Researcher: The surface this minibinder covers is a mostly helical patch, mixing nonpolar and charged side chains, on an Hpt domain-containing protein from Flavobacteriia.

The target sequence is MSDNIPQEKLYDLQIIHQMCRGNHDQVEKMVAVFIIEVSKTIGDIESALSEKDFSRIKNLAHKVKPTLNYFGTVSLEKEVIEVESLLSKDFNINELQSKIATISDISKKVVDQLKSHFNL

The 94-residue starting binder is MPDRLTDEELEAIDEVMDRFAELADRFDEDELDAVFDELRELIEAAPEEKREEYVAEMMYEVLPAASRNPDVLARSNERLQDMAEEYREERRRR

The predicted pose of the binder on its target:
């Protein structure tokens, strides 16, 4: 079986809309917070990688996972889970660098899609 | 992006959220309500026009942390939405 259809949408705000009881202004405010905070977290992960502070990468990855689930960013969540798993064993630094680069790429796409959709 | 809460305001929320993390694995309605009473006090010390942004920041921090426990999640969102609706109503009256 092959799933070659690219994901057009990298987020799903169904849970957020439910929690906001359908208030669109509140959803937009939460999306604005997410854009700022997820960008900061990924940047912090990149900085921790450059400092070889692997414990900090693991902590940041662990902390952000529930948030990625709540915003339906499944592809990003999956990659963050894999980084956390990699750091729980003897890991290859080139593999870690590659996965963090993937995380950075996906997060930028998520942010771009959200900014475009909400005109932020 | 518009400016959000200051670093000091976010830190104050984080300190209250540390107590909330202890509640995420169990449900104690009185303790949870006490946490949200404290959060309301923090919000209401801020200018009225900032309060809805405060609620968004709290939701961002609280809902993922509460997600493991449906009772904690439901009660927390009820408290946050009641505050958000109250602050929206106050803004409209002015």
């Amino acid at each position: 079986m092959s799933d070659n259809i690219p994901q057009e949408k990298l987020y799903d705000l169904q849970i957020i809309h439910q929690m906001c009881r359908g208030n669109h202004d509140q959803v937009e405010k939460m999306v604005a917070v997410f854009i700022i905070e997820v960008s900061k977290t990924i940047g912090d992960i990149e900085s921790a990688l450059s400092e070889k502070d692997f414990s900090r990468i693991k902590n940041l990855a662990h902390k952000v996972k529930p948030t990625l689930n709540y915003f339906g960013t499944v592809s990003l969540e999956k990659e963050v889970i894999e980084v956390e798993s990699l750091l729980s064993k003897d890991f290859n630094i080139n593999e870690l660098q590659s996965k963090i680069a993937t995380i950075s790429d996906i997060s930028k796409k998520v942010v771009d899609q959200l900014k475009s959709h909400f005109n932020l | 992006m518009p400016d959000r809460l200051t670093d000091e305001e976010l830190e104050a929320i984080d300190e209250v959220m540390d107590r909330f993390a202890e509640l995420a694995d169990r449900f104690d309605e009185d303790e949870l309500d006490a946490v949200f009473d404290e959060l309301r006090e923090l919000i209401e010390a801020a200018p009225e026009e900032k309060r809805e942004e405060y609620v968004a920041e709290m939701m961002y921090e609280v809902l993922p942390a509460a997600s493991r426990n449906p009772d904690v999640l439901a009660r927390s969102n009820e408290r946050l939405q009641d505050m958000a609706e109250e602050y929206r109503e106050e803004r409209r009256r002015r």

Modeller: The structures and effects on binding are all computed, so treat them as plausible estimates rather than measurements. Every substitution is in the binder, and each mutant is compared with the incumbent, the best design so far.

Researcher: Does changing aspartate 3 to isoleucine, glutamate 57 to tyrosine and tyrosine 60 to phenylalanine improve or worsen binding?

Modeller: It improves predicted binding, and this mutant becomes the incumbent. On binder helix 3, Glu57 sits near the target's Glu37; tyrosine packs there instead, probably relieving repulsion. Phe60 needs no hydroxyl to keep touching target Val33, Phe34, Glu37, Thr67 and Phe71. Loop position 3 makes no lasting contact either way. The individual contributions aren't separable.

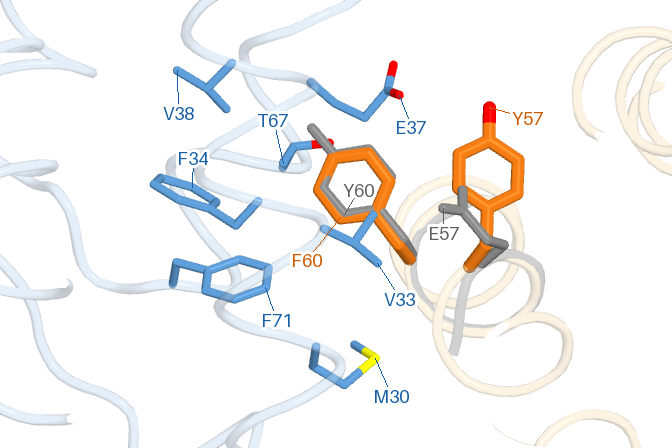
Tyrosine 60 to phenylalanine and glutamate 57 to tyrosine, old side chains gray and new orange, with target residues including Val33, Glu37 and Phe71 in blue. Each close-up shows one of several predicted models, with close polar atoms joined by dashes; the description keeps to bonds found in a majority of the models.

Researcher: Which way does affinity shift with serine 67 to glycine and glutamine 81 to methionine?

Modeller: Neither way; it is likely unchanged, and the incumbent stays. On helix 4, Met81 trades hydrogen bonds to target Met19 and Gln26 for packing against Cys20, Arg21 and Gln26. Gly67 leaves target Tyr70, which binder Leu73 picks up, so gains may offset losses.

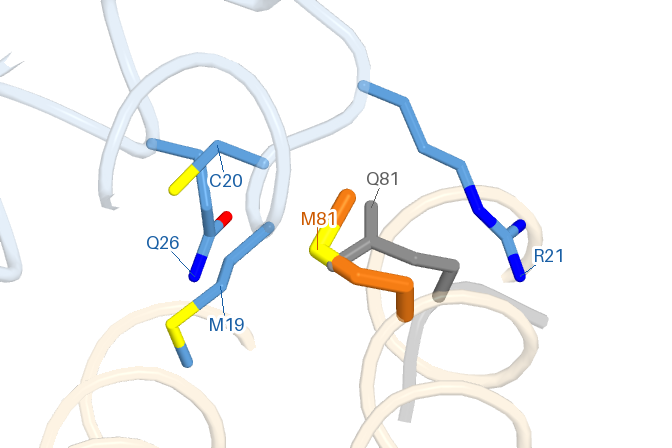
Glutamine 81 to methionine, beside target Met19, Cys20, Arg21 and Gln26.

Researcher: Are phenylalanine 60 to serine and proline 64 to histidine tolerated without loss of affinity?

Modeller: No, predicted affinity is lost. His64 gains hydrogen bonds to target Lys63 and Thr67, but little Ser60 gives up the ring's broad packing, which probably matters more. Binder Tyr57 also loses its contacts.

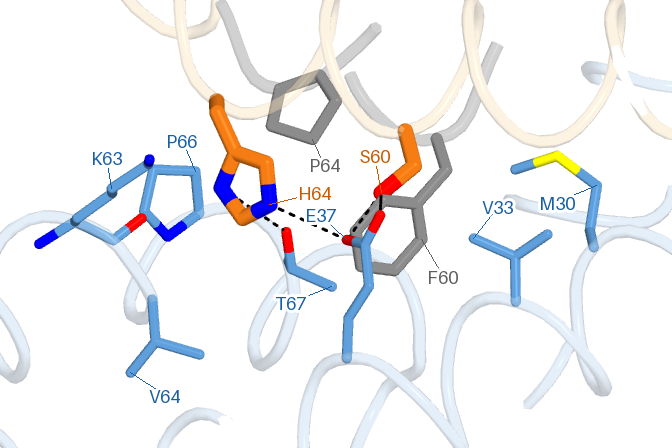
Phenylalanine 60 to serine and proline 64 to histidine, with target Val33, Glu37, Lys63 and Thr67.

Researcher: So if I change phenylalanine 60 to asparagine and alanine 84 to lysine, does binding go down?

Modeller: Yes, it is predicted to drop sharply. No reliable bound arrangement emerges, so the new contacts are unknown. Ala84 only grazes target Gln26, making the lost ring my main suspect.

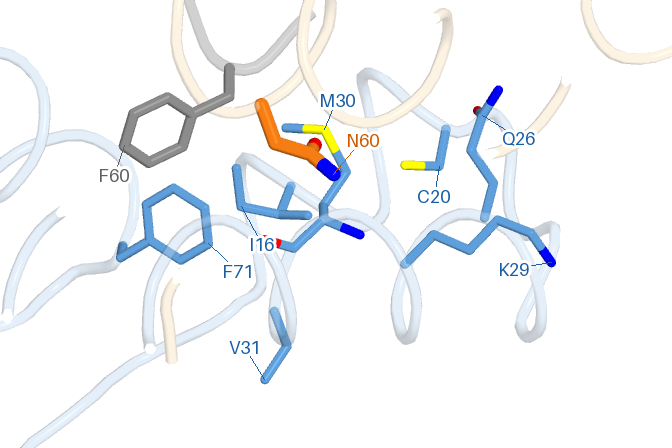
Phenylalanine 60 to asparagine, overlaid on the incumbent's pose, with target Met30 and Phe71.

Researcher: Should glutamate 53 to isoleucine and asparagine 77 to glycine go into affinity maturation?

Modeller: No; they seem to undermine modelled binding badly. Position 53 stops packing against target Lys29, and position 77 loses its packing and hydrogen bond to target Met19. Glycine may also loosen helix 4.

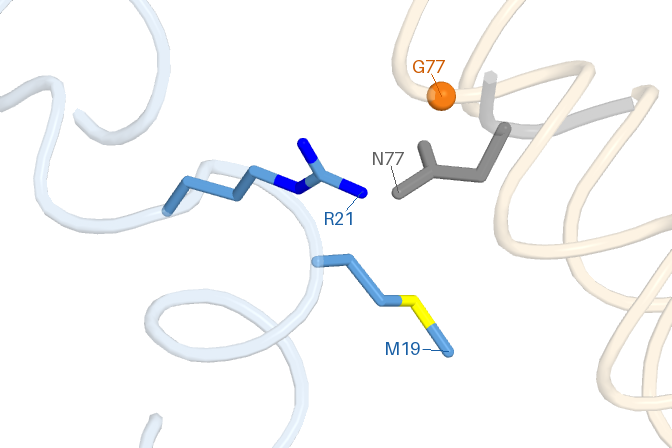
Asparagine 77 to glycine, near target Met19 and Arg21.

Researcher: I need something at least as good as the incumbent. Does alanine 56 to proline with glutamate 78 to isoleucine clear that bar?

Modeller: No, it is predicted to fall short. Ala56 nestles against target Lys29 and Met30, while proline keeps only Lys29 and may strain helix 3. Ile78 loses a faint contact with target Arg21.

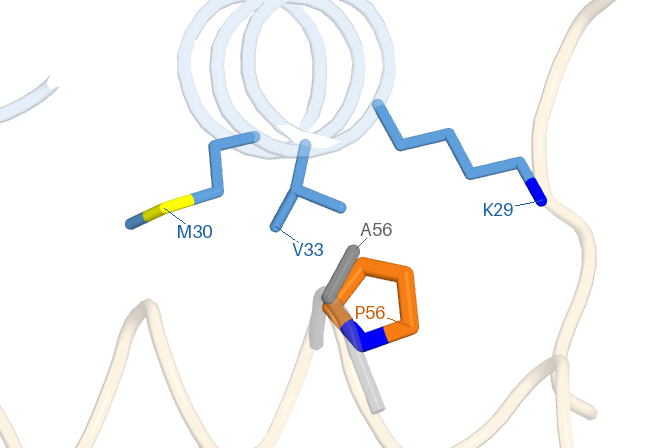
Alanine 56 to proline, beside target Lys29, Met30 and Val33.

Researcher: Is binding better or worse with methionine 59 to tryptophan, phenylalanine 60 to asparagine and asparagine 77 to glutamate?

Modeller: Far worse in the prediction, with no trustworthy placement of the binder. The original residues cover target Met19, Met30, Phe34 and Phe71, so the combination plausibly disrupts the interface's nonpolar centre.

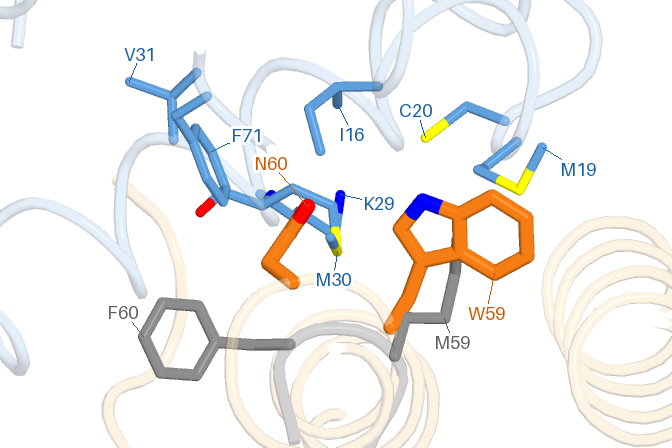
Phenylalanine 60 to asparagine and methionine 59 to tryptophan, overlaid on the incumbent's pose, with target Met19, Met30 and Phe71.

Researcher: Predict how affinity shifts with proline 2 to alanine, glutamine 81 to arginine and arginine 88 to lysine.

Modeller: Downward; it likely drops. Arg81 forfeits glutamine's hydrogen bonds and brings positive charge near target Arg21, while Ala2 hardly reaches target Ala32, where proline packs. A new salt bridge from Lys88 to target Asp25 apparently cannot compensate.

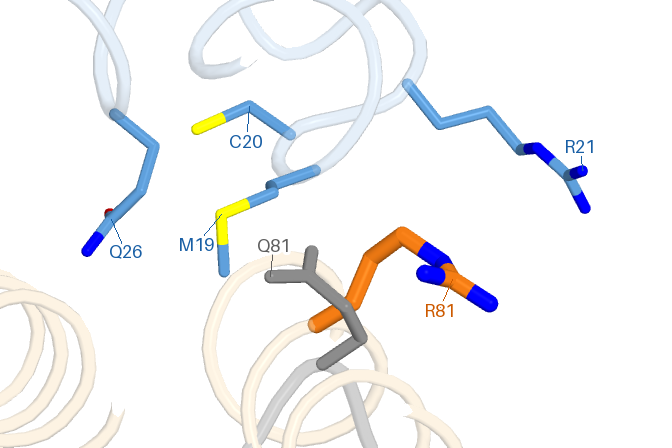
Glutamine 81 to arginine, with target Met19, Arg21 and Gln26.

Researcher: Can the binder tolerate methionine 59 to glutamine, leucine 63 to isoleucine and serine 67 to glycine?

Modeller: Yes, and predicted affinity even improves, so all three carry forward. Gln59 leaves target Met19 but keeps Met30 and hydrogen-bonds to Gln26, a partner suited to its amide. Ile63 retains packing against target Met19 and Tyr70 and adds Pro66, though a backbone hydrogen bond to Tyr70 goes, as does position 67's contact. The gains presumably outweigh those losses.

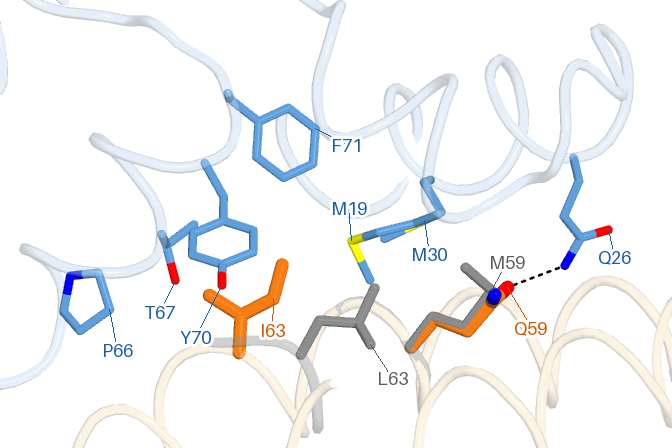
Leucine 63 to isoleucine and methionine 59 to glutamine, with target Gln26, Met30, Pro66 and Tyr70.

Researcher: Does binding fall with tyrosine 57 to methionine, glutamine 59 to methionine and alanine 66 to proline?

Modeller: Yes, computed binding falls steeply. Met57 loses target Glu37, and Met59 packs against target Gln26 without the hydrogen bond. Position 66 stays off the target, but proline there could distort helix 3.

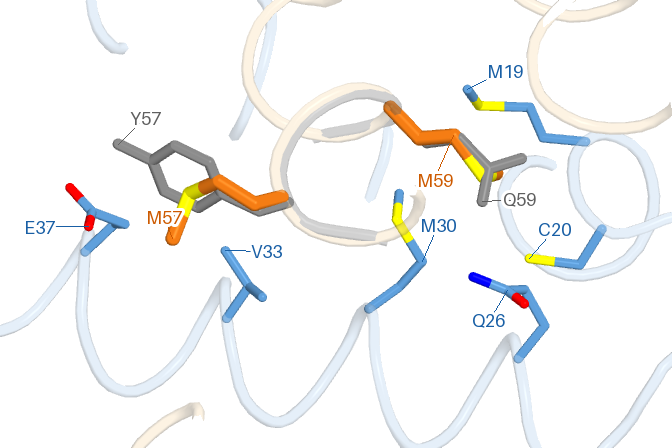
Glutamine 59 to methionine and tyrosine 57 to methionine, with target Gln26, Met30, Val33 and Glu37.

Researcher: Do methionine 1 to valine and glutamate 53 to serine belong in a maturation round?

Modeller: Yes; they boost predicted binding and join the incumbent. Val1 loses methionine's contact with target Leu120, and Ser53 only brushes target Lys29, where glutamate packs. The contacts don't explain this gain.

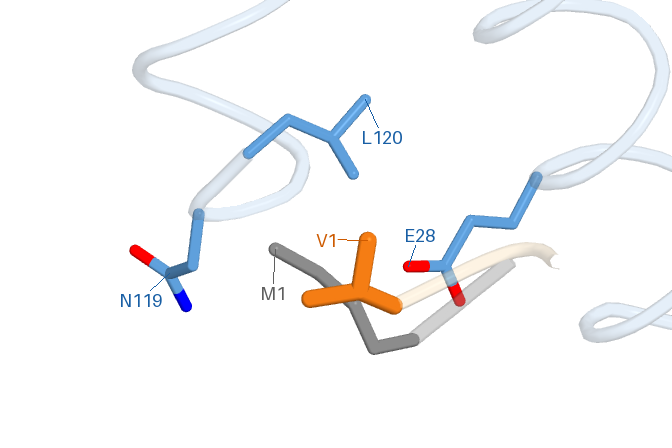
Methionine 1 to valine, with target Glu28, Asn119 and Leu120.

Researcher: Is a mutant with glutamate 22 to alanine, proline 64 to glycine and glutamine 81 to methionine at least as good?

Modeller: Yes, it is expected to match the incumbent, which stays. Position 22, on helix 1, has no lasting target contact, and position 64 remains marginal. Met81 keeps the packing against target Cys20 and Arg21, without glutamine's current hydrogen bond to the Cys20 backbone.

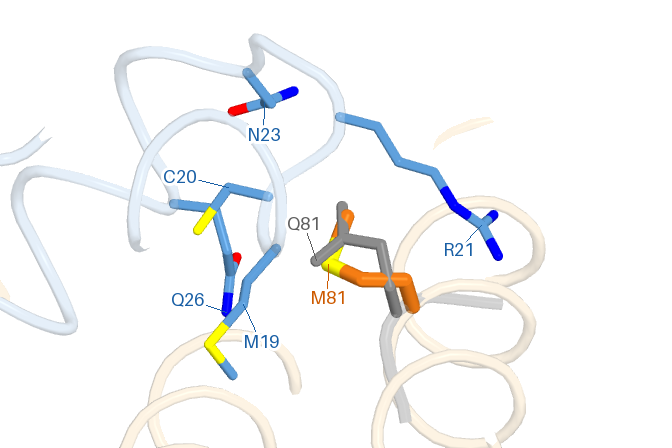
Glutamine 81 to methionine, beside target Cys20 and Arg21.

Researcher: Do glutamine 59 to asparagine, leucine 73 to isoleucine and aspartate 82 to threonine help or hurt?

Modeller: They hurt predicted binding greatly, leaving no dependable complex to inspect. Shorter Asn59 may not reach target Gln26, Ile73 may fit target Tyr70 less well, and threonine cannot replace Asp82's salt bridge to target Arg21.

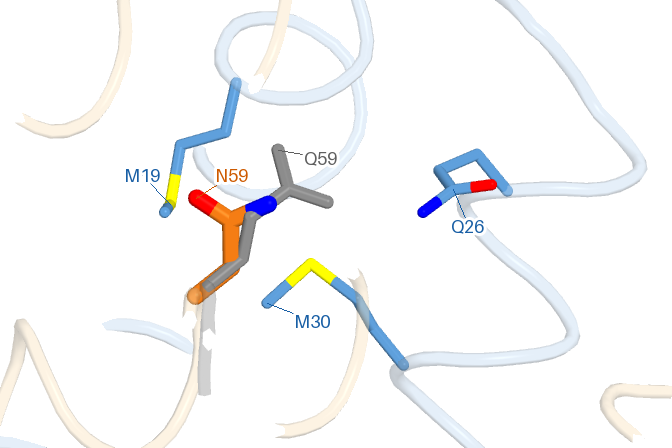
Glutamine 59 to asparagine, overlaid on the incumbent's pose, with target Met19, Gln26 and Met30.

Researcher: Where does affinity move with glutamate 52 to tryptophan, valine 55 to histidine and glutamine 59 to leucine?

Modeller: Far downward, by prediction. The binder shifts, and positions 52 and 59 both lose their hydrogen bonds to target Gln26, which may help set its position. Leu59 still packs there, while position 55 swaps a glancing contact with Gln26 for one with target Lys29.

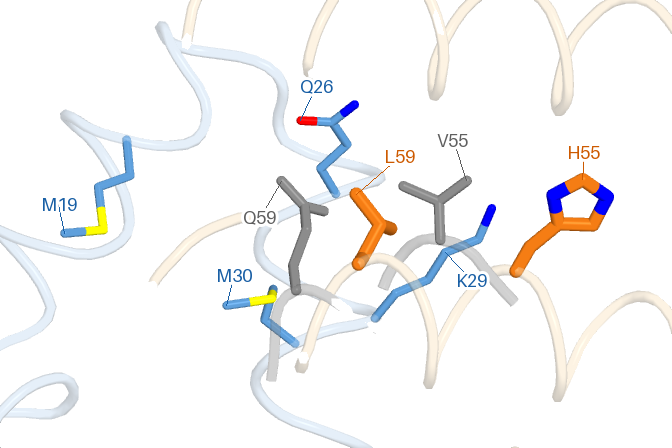
Glutamine 59 to leucine and valine 55 to histidine, with target Gln26, Lys29 and Met30.

Researcher: Is affinity preserved with arginine 4 to leucine, leucine 73 to phenylalanine and glutamine 81 to glutamate?

Modeller: No, the expected loss is large. Glu81 keeps its packing but loses the hydrogen bond to target Cys20, Phe73 adds target Met19, and position 4 still skims target Ile36. Methionine 81 lacks that bond without evident cost, so the contacts leave this drop unexplained.

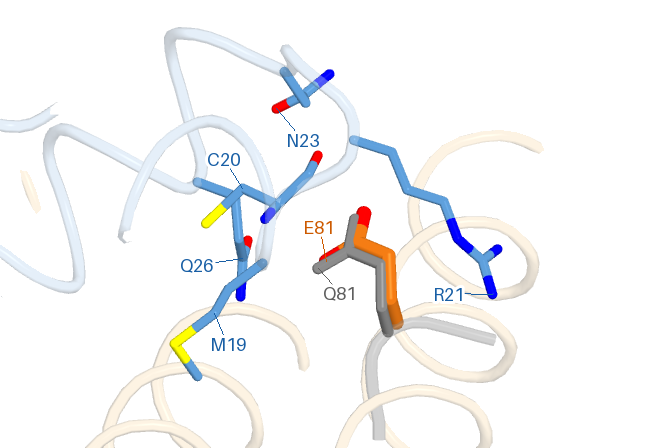
Glutamine 81 to glutamate, beside target Cys20 and Arg21.

Researcher: If I introduce just proline 64 to glycine and glutamine 81 to methionine, does binding go down?

Modeller: No, predicted binding holds steady, and the incumbent stays. Met81 again packs against target Cys20 and Arg21, and Gly64 remains peripheral. Binder Gly67 and Arg68 gain hydrogen bonds, perhaps offset by Arg68 approaching target Lys65. The similar outcome with glutamate 22 to alanine included suggests that substitution is neutral.

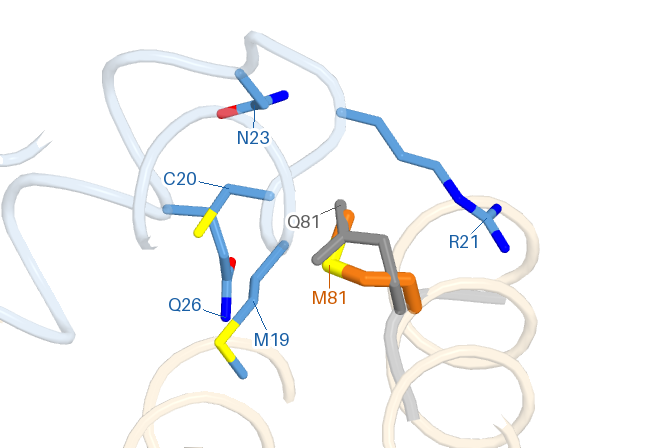
Glutamine 81 to methionine, with target Cys20, Arg21 and Gln26.

Researcher: Which design is best overall?

Modeller: The incumbent, predicted to bind far better than the start, carries Val1, Ile3, Ser53, Tyr57, Gln59, Phe60, Ile63 and Gly67.

Its sequence is VPIRLTDEELEAIDEVMDRFAELADRFDEDELDAVFDELRELIEAAPEEKRESYVAYMQFEVIPAAGRNPDVLARSNERLQDMAEEYREERRRR

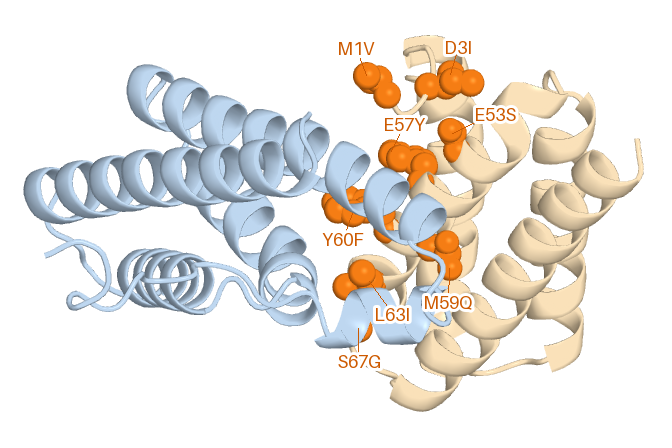
The final complex, target pale blue and binder pale orange, with side chains changed from the start as orange spheres.

Researcher: What does this target want from a binder?

Modeller: The substitutions come in groups, so individual preferences are inferences. On binder helix 3, the predictions favor aromatic Phe60 against target Val33, Phe34 and Phe71, and uncharged Tyr57 beside target Glu37. They also favor small Ala56, Gln59 reaching target Gln26 with its amide, and nonpolar Ile63 against target Met19, Pro66 and Tyr70. On helix 4, they favor keeping Leu73 on target Tyr70, Asn77 bonded to the target's Met19 backbone, and acidic Asp82 and Glu85 near target Arg21. Position 81 accepts glutamine or methionine.

They argue against small polar residues at 60, charge at 81, glycine at 77, new prolines in helix 3, and giving up the hydrogen bond from Gln59.